# Fitting a minibinder to a Nostoc AMP-binding enzyme

How can a small helical protein grip a surface where charged and polar side chains lie among nonpolar ones? Burying a polar group costs it water, so the binder must offer compensating partners while matching the surface's shape. Our target is an AMP-binding enzyme from an unclassified Nostoc, possibly a single domain of it. Every structure and binding effect here is a computational prediction, not a measurement.

Target: MEVEQCLYRHEAVLECAVIAIPHAKRGEVPKAFVTLKEGAQVTEQELIQFCRYQIAAFKCPTTIEFTTLPKTSTGKIQKYLLREKEWVGYEKRIYGG

Starting binder, 83 residues: SVIMRFDRLRSLIEEAVKKGPSDDLIFLEDVTDKILDRQEEKVKNGEKISEKSIKILDELISALENGEKDIDRLINLILSMPQ

Modelled complex:
Amino acid sequence: MEVEQCLYRHEAVLECAVIAIPHAKRGEVPKAFVTLKEGAQVTEQELIQFCRYQIAAFKCPTTIEFTTLPKTSTGKIQKYLLREKEWVGYEKRIYGG
Amino acid sequence: SVIMRFDRLRSLIEEAVKKGPSDDLIFLEDVTDKILDRQEEKVKNGEKISEKSIKILDELISALENGEKDIDRLINLILSMPQ
């Protein structure tokens, strides 16, 4: 995932996942969920700007949530749980993102 | 007032998108809406908006009123607002 690879380049980022979420004007937009390394500090705006310098603006998320990521017992990130929360009240979409 | 600045900035960007949408202009609108929503919440909670933020808002408003074509500059400017 180009956006995820971009975010992983930032020294403050421990883990991230990017999914599509609903947007009133656009239909759907990317949102990033980021866990920071212990003691690291970076703002949402700084991380968005970091992505903008590396990839096209339309690919960059405009929303980054700093959180722990849901994982399986083997450590795999469970994006479907993130999608479930973000798509409450919408028809589900079946594709990555 | 600060609220009038928020309203003016949103209106100017909305007008610009209507006249000629582009990927950069759409990104500017989406990120500005998010940032202004947060600033409006601060004002609602009694927080003062910093002088730097006010200067950035005034520069954005002035640039858009004057037909600024460098949308990337505007994006850099709004993303520089103190959080």
């Amino acid at each position: 995932m180009e956006v995820e690879q971009c975010l992983y380049r930032h020294e403050a980022v421990l883990e991230c996942a990017v999914i599509a979420i609903p947007h009133a004007k656009r239909g759907e937009v990317p949102k990033a969920f980021v866990t920071l390394k212990e003691g690291a500090q970076v703002t949402e705006q700084e991380l968005i700007q970091f992505c903008r310098y590396q990839i096209a603006a339309f690919k960059c998320p405009t929303t980054i949530e700093f959180t722990t990521l849901p994982k399986t017992s083997t450590g795999k990130i469970q994006k479907y749980l993130l999608r479930e929360k973000e798509w409450v009240g919408y028809e589900k979409r079946i594709y990555g993102g | 007032s600060v609220i009038m600045r928020f309203d003016r900035l949103r209106s100017l960007i909305e007008e610009a998108v209507k006249k000629g949408p582009s990927d950069d202009l759409i990104f500017l609108e989406d990120v500005t809406d998010k940032i202004l929503d947060r600033q409006e919440e601060k004002v609602k909670n009694g927080e003062k908006i910093s002088e730097k933020s006010i200067k950035i808002l005034d520069e954005l408003i002035s640039a858009l009123e004057n037909g600024e074509k460098d949308i990337d500059r505007l994006i850099n400017l709004i993303l520089s607002m103190p959080q």

Each variant is compared with the baseline, the best design so far. Changed residues belong to the binder, and the partners they contact belong to the target.

## 1. F27Y, R38H and M81T

Phe27 packs against target Arg52, Ala57, Cys60 and Thr62. Arg38 forms a salt bridge with Glu44, and Met81 has a backbone hydrogen bond to Gln45.

With these changes, the predicted complex weakens sharply. No reliable pose emerges. Tyrosine's hydroxyl may suit the snug site poorly, but any of the changes could be responsible.

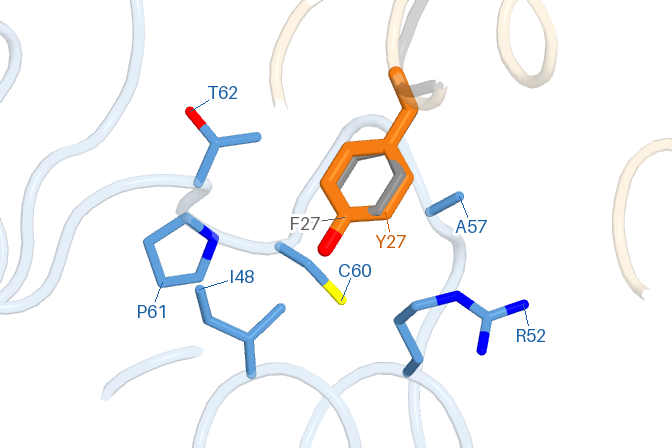
F27Y laid onto the earlier pose near target Arg52, Ala57, Cys60 and Thr62, with the old side chain gray, the new orange and the target blue. Only one of the repeated predictions is pictured each time, with dashes for its possible hydrogen bonds; the discussion ignores those that don't recur across predictions.

## 2. D23G, F27W and L79Y

Asp23 grazes target Phe58, and Phe27 occupies the site just described. Leu79 packs against Gln45, Ile48 and Gln49, with a backbone hydrogen bond to Gln45.

The prediction is a large loss of affinity. The binder's placement is uncertain. Larger rings may crowd both packing sites, and glycine may loosen the helix.

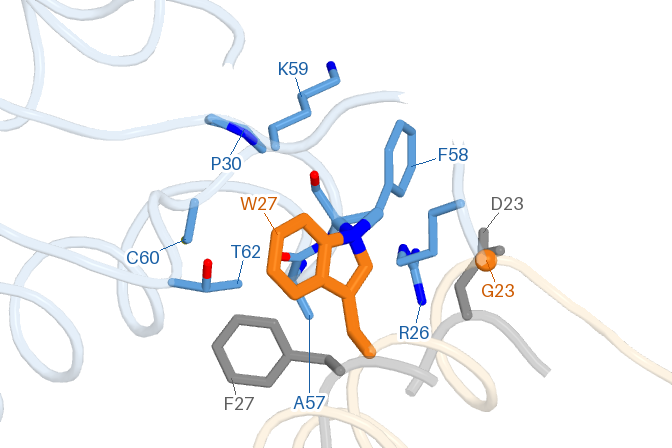
F27W and D23G near target Arg26, Ala57, Phe58, Cys60 and Thr62.

## 3. D72N

Asp72, in binder helix 4, forms a salt bridge with target Arg52.

Judged against the baseline, D72N confers much better predicted binding. Asn72 hydrogen-bonds to Arg52. Binder Lys34 also trades its hydrogen bond to Thr63 for one to the Thr62 backbone and gains a salt bridge with Glu44. A neutral amide may keep the Arg52 contact while shedding water more cheaply than a carboxylate. D72N enters the baseline.

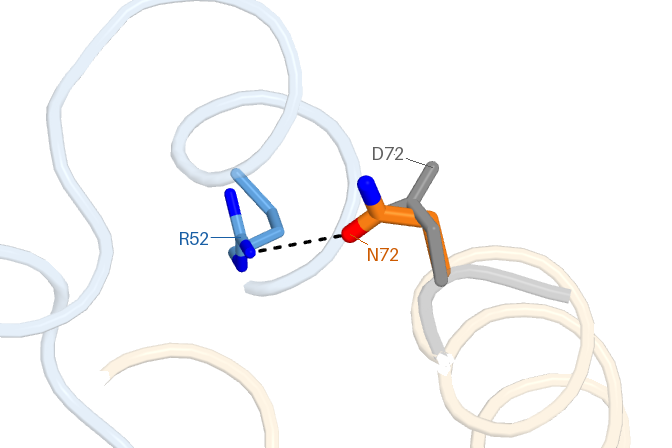
D72N beside target Arg52.

## 4. E29Q, I75V and L79F

Glu29 forms salt bridges with target Lys25 and Arg26. Ile75 brushes Arg52, and Leu79 rests on the helix bearing Gln45.

This variant probably binds far worse. It has no dependable pose. Lost charge pairing and an ill-fitting ring at position 79 are both plausible causes.

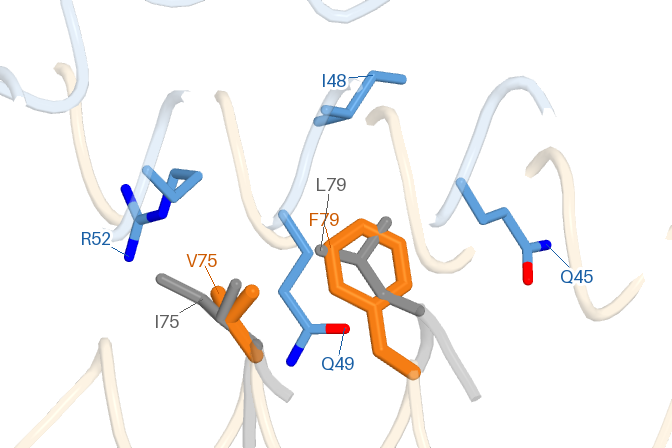
L79F and I75V near target Gln45, Ile48, Gln49 and Arg52.

## 5. D23E and I26F

Asp23 lightly touches target Ala57 and Phe58, while Ile26 packs against Arg26.

When these changes are introduced, predicted binding declines steeply. Glu23 packs on Phe58 and Phe26 on Arg26, but binder Asp24 and Asp33 lose their salt bridges to Arg52 and Lys25. The added bulk may shift helix 2 away from these partners.

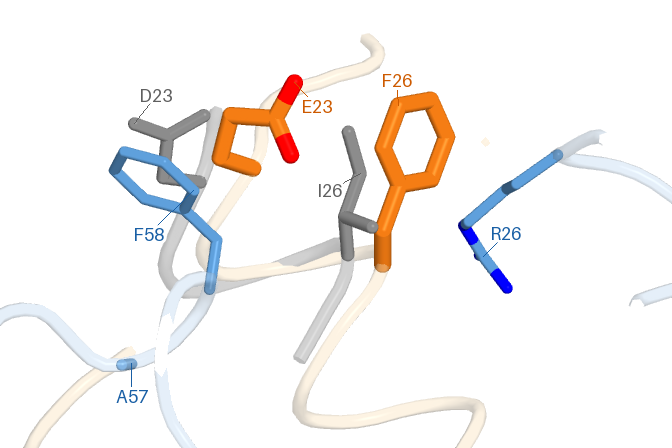
I26F and D23E near target Arg26, Ala57 and Phe58.

## 6. K34H and R38K

Lys34 and Arg38 both form salt bridges with target Glu44. Lys34 also packs on Thr62 and hydrogen-bonds to its backbone.

This variant is likely to bind about as well as the baseline. His34 hydrogen-bonds to Glu44 and packs against it and Thr63, while Lys38 preserves the salt bridge. The new contacts seem roughly to replace the old, and neither change is kept.

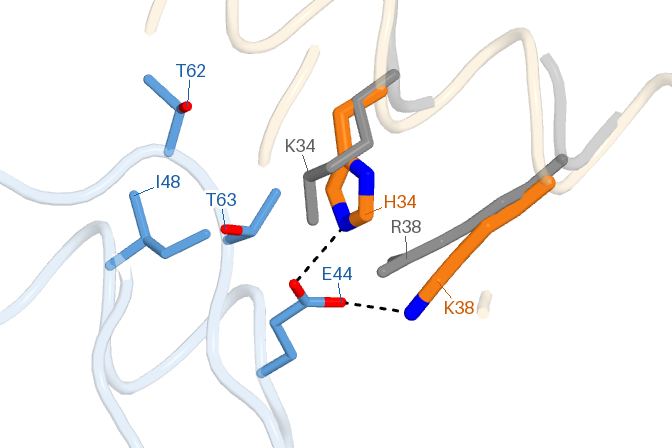
K34H and R38K near target Glu44, Thr62 and Thr63.

## 7. I26K, K34H and Q83M

Ile26 packs on target Arg26, Lys34 engages Glu44 and Thr62, and the terminal Gln83 lies against Gln45.

Owing to this combination, the modelled complex strengthens. Lys26 keeps the packing and adds a backbone hydrogen bond to Arg26. His34 contacts Glu44 and Thr63, while Met83 only skims Gln45. Binder Glu29 now packs on Lys25, and Asp30 and Val31 on Thr62. Helix 2 may be better seated, though no single change can take the credit. All three are carried forward.

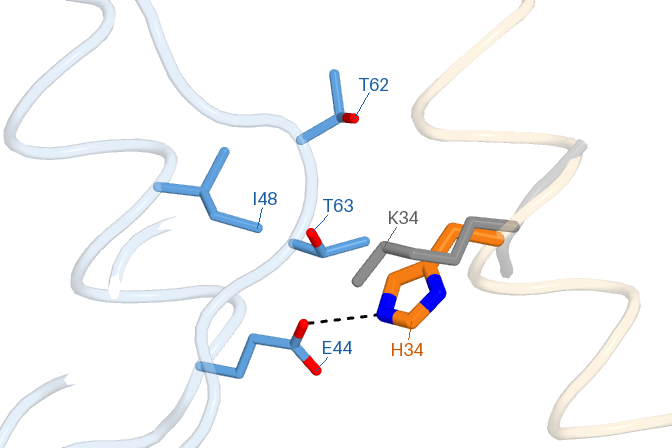
K34H near target Glu44, Thr62 and Thr63.

## 8. D30E and M83F

Asp30 packs against target His23, Arg26 and Thr62 and forms a salt bridge with Arg26. Met83 hardly reaches Gln45.

The predicted outcome is a large drop in affinity. Glu30 keeps the salt bridge and reaches Val29, but binder Lys26 loses its backbone hydrogen bond, and Phe83 finds no steady partner. Glutamate's extra methylene may upset the spacing around target Arg26.

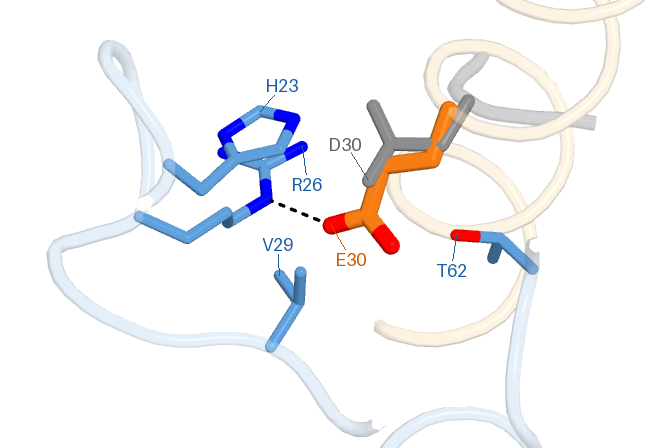
D30E among target His23, Arg26, Val29 and Thr62.

## 9. E14K, K26W and H34K

Glu14 has no steady target contact. Lys26 engages Arg26, and His34 contacts Glu44 and Thr63.

Relative to the baseline, these changes greatly diminish predicted binding. Lys14 remains unengaged, Trp26 packs without the backbone hydrogen bond, and Lys34 only packs on Thr62. Binder Glu29 loses its salt bridge to Arg26. As in variant 5, a ring at position 26 may displace neighboring acids.

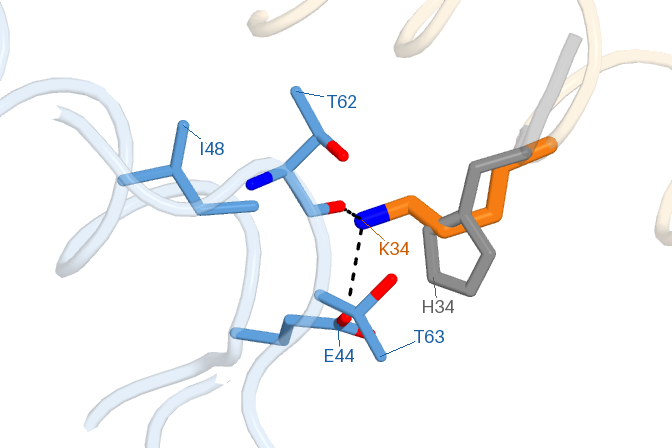
H34K near target Glu44, Thr62 and Thr63.

## 10. K26R, D33E and I35V

Lys26 contacts target Arg26, Asp33 forms a salt bridge with Lys25, and Ile35 packs on Gln45.

This variant probably binds much more weakly. The binder's new arginine preserves the lysine's contacts, but Glu33 loses the salt bridge and Val35 scarcely reaches Gln45. These two losses suggest that side-chain length matters even when the chemistry is conserved.

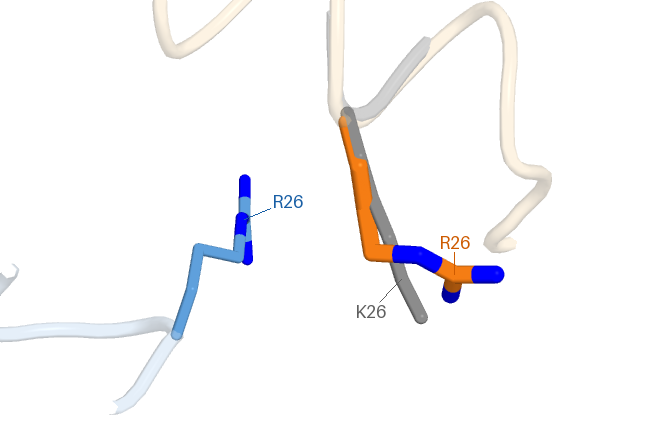
Binder change K26R beside target Arg26.

## 11. S50A

Ser50 lies in a binder loop and has no steady target contact.

When S50A is introduced, predicted binding holds about steady. Ala50 is equally uninvolved, which probably explains the result. The baseline keeps serine.

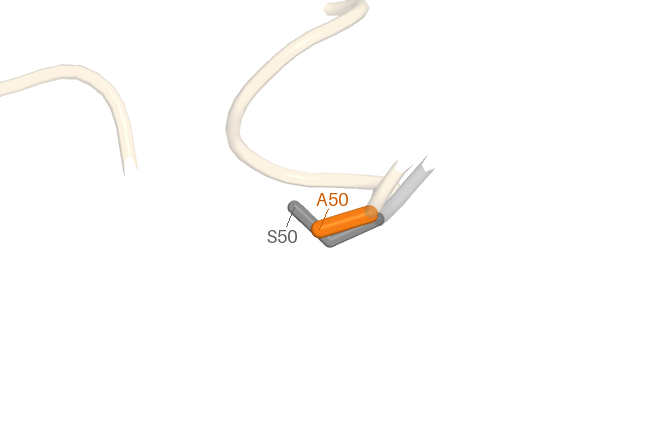
S50A, with no target residue close enough to draw.

## 12. D24Y, D33N and I78V

Asp24 and Asp33 form salt bridges with target Arg52 and Lys25, respectively. Ile78 grazes Gln45.

This variant is likely to bind far less avidly than the baseline. It cannot be placed with confidence. Removing both acids plausibly weakens the attraction to the target's basic residues.

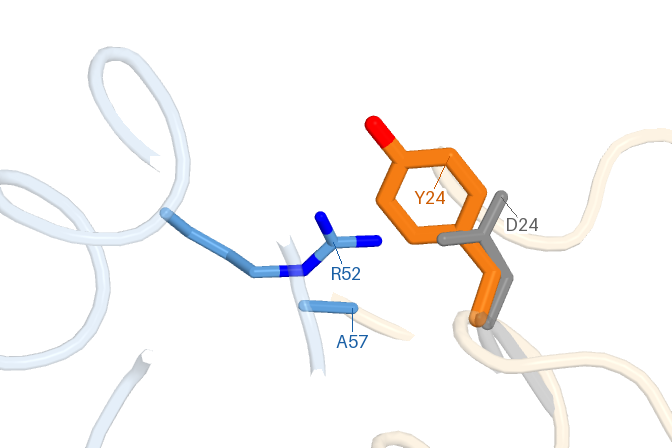
D24Y laid onto the earlier pose near target Arg52 and Ala57.

## 13. G20N and R38K

Gly20 sits in a loop without a steady target contact. In the current baseline, Arg38 has none either.

With this pair, the modelled complex strengthens. Lys38 restores the salt bridge to target Glu44, while Asn20 finds no lasting partner. The bridge is the likelier explanation, although a loop effect cannot be excluded. R38K brought no net gain alongside K34H in variant 6, so context may matter. Both changes join the baseline.

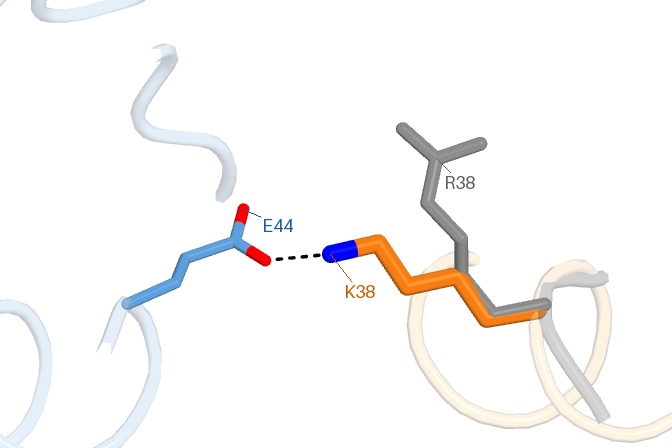
R38K beside target Glu44.

## 14. H34R and I35L

His34 hydrogen-bonds to target Glu44 and packs against it and Thr63. Ile35 packs on Gln45.

The prediction is a loss of affinity. Yet Arg34 forms a salt bridge with Glu44 and a hydrogen bond to Thr63, and Leu35 still packs on Gln45. The contacts do not explain the decline.

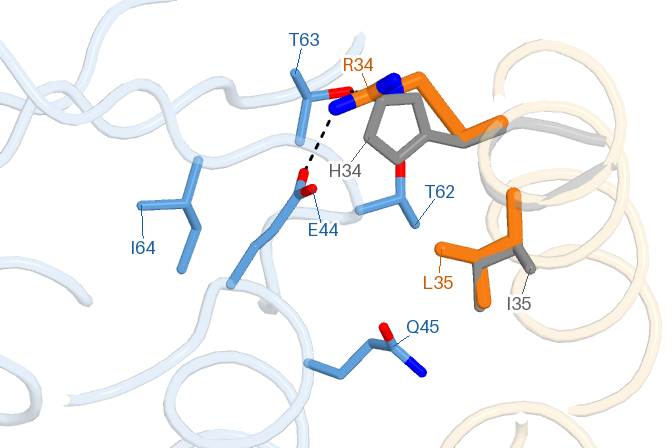
H34R and I35L near target Glu44, Gln45 and Thr63.

## 15. F27K, E29Q and L79I

Phe27 and Leu79 fill their packing sites, and Glu29 pairs with target Lys25 and Arg26.

Against the baseline, this set confers much poorer predicted binding. No trustworthy pose is found. Lys27 would put positive charge near Arg52, Gln29 cannot form salt bridges, and Ile79 branches differently from leucine. Any could contribute.

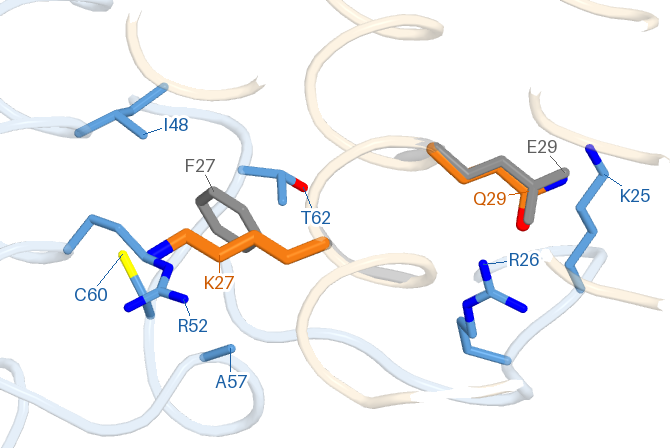
F27K and E29Q laid onto the earlier pose near target Lys25, Arg26, Arg52 and Cys60.

## 16. D24E, K38F and N76D

Asp24 forms a salt bridge with target Arg52, as Lys38 does with Glu44. Asn76 hydrogen-bonds to Gln49.

This variant probably binds far worse. Asp76 keeps the hydrogen bond and gains a salt bridge to Arg52, but Glu24 and Phe38 have no steady partners. The new bridge apparently cannot repay those losses.

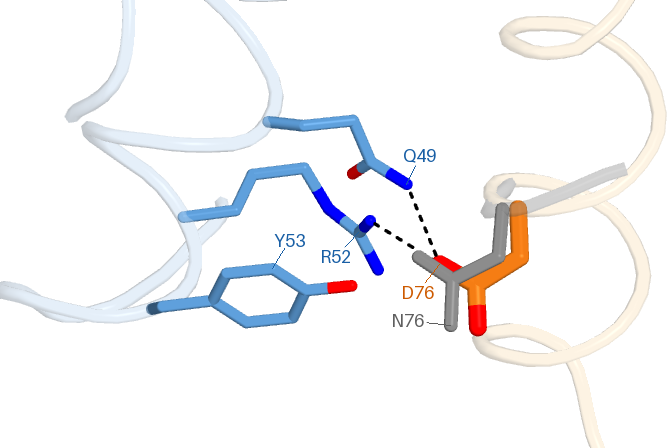
N76D near target Gln49, Arg52 and Tyr53.

## What this target wants

The best design is variant 13, carrying G20N, I26K, K34H, R38K, D72N and Q83M. It is predicted to bind far better than the start, with a confidently modelled interface.

Final binder: SVIMRFDRLRSLIEEAVKKNPSDDLKFLEDVTDHILDKQEEKVKNGEKISEKSIKILDELISALENGEKDINRLINLILSMPM

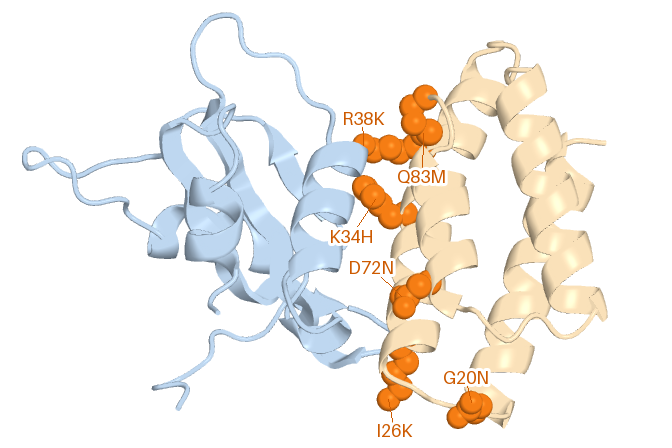
The final complex, with the target pale blue, the binder pale orange and side chains differing from the start as orange spheres.

The predictions favor nonpolar anchors on helices 2 and 4: Phe27 against target Arg52, Ala57, Cys60 and Thr62, and Leu79 against Gln45, Ile48 and Gln49. Binder Val31 and Ile35 add packing on Thr62 and Gln45.

Around these, they favor acids of the right length: Asp24 for target Arg52, and Glu29, Asp30 and Asp33 for Lys25 and Arg26. Binder Lys26 also lies against Arg26, while His34 and Lys38 serve Glu44. On helix 4, neutral Asn72 and Asn76 hydrogen-bond to target Arg52 and Gln49.

The predictions discourage replacing either anchor, putting a ring at binder position 26, and lengthening or neutralizing the interface acids of helix 2. These warnings come from combined changes and are tentative for any one position. The clearest isolated evidence is D72N, where an amide is predicted to serve much better than an acid despite giving up a salt bridge.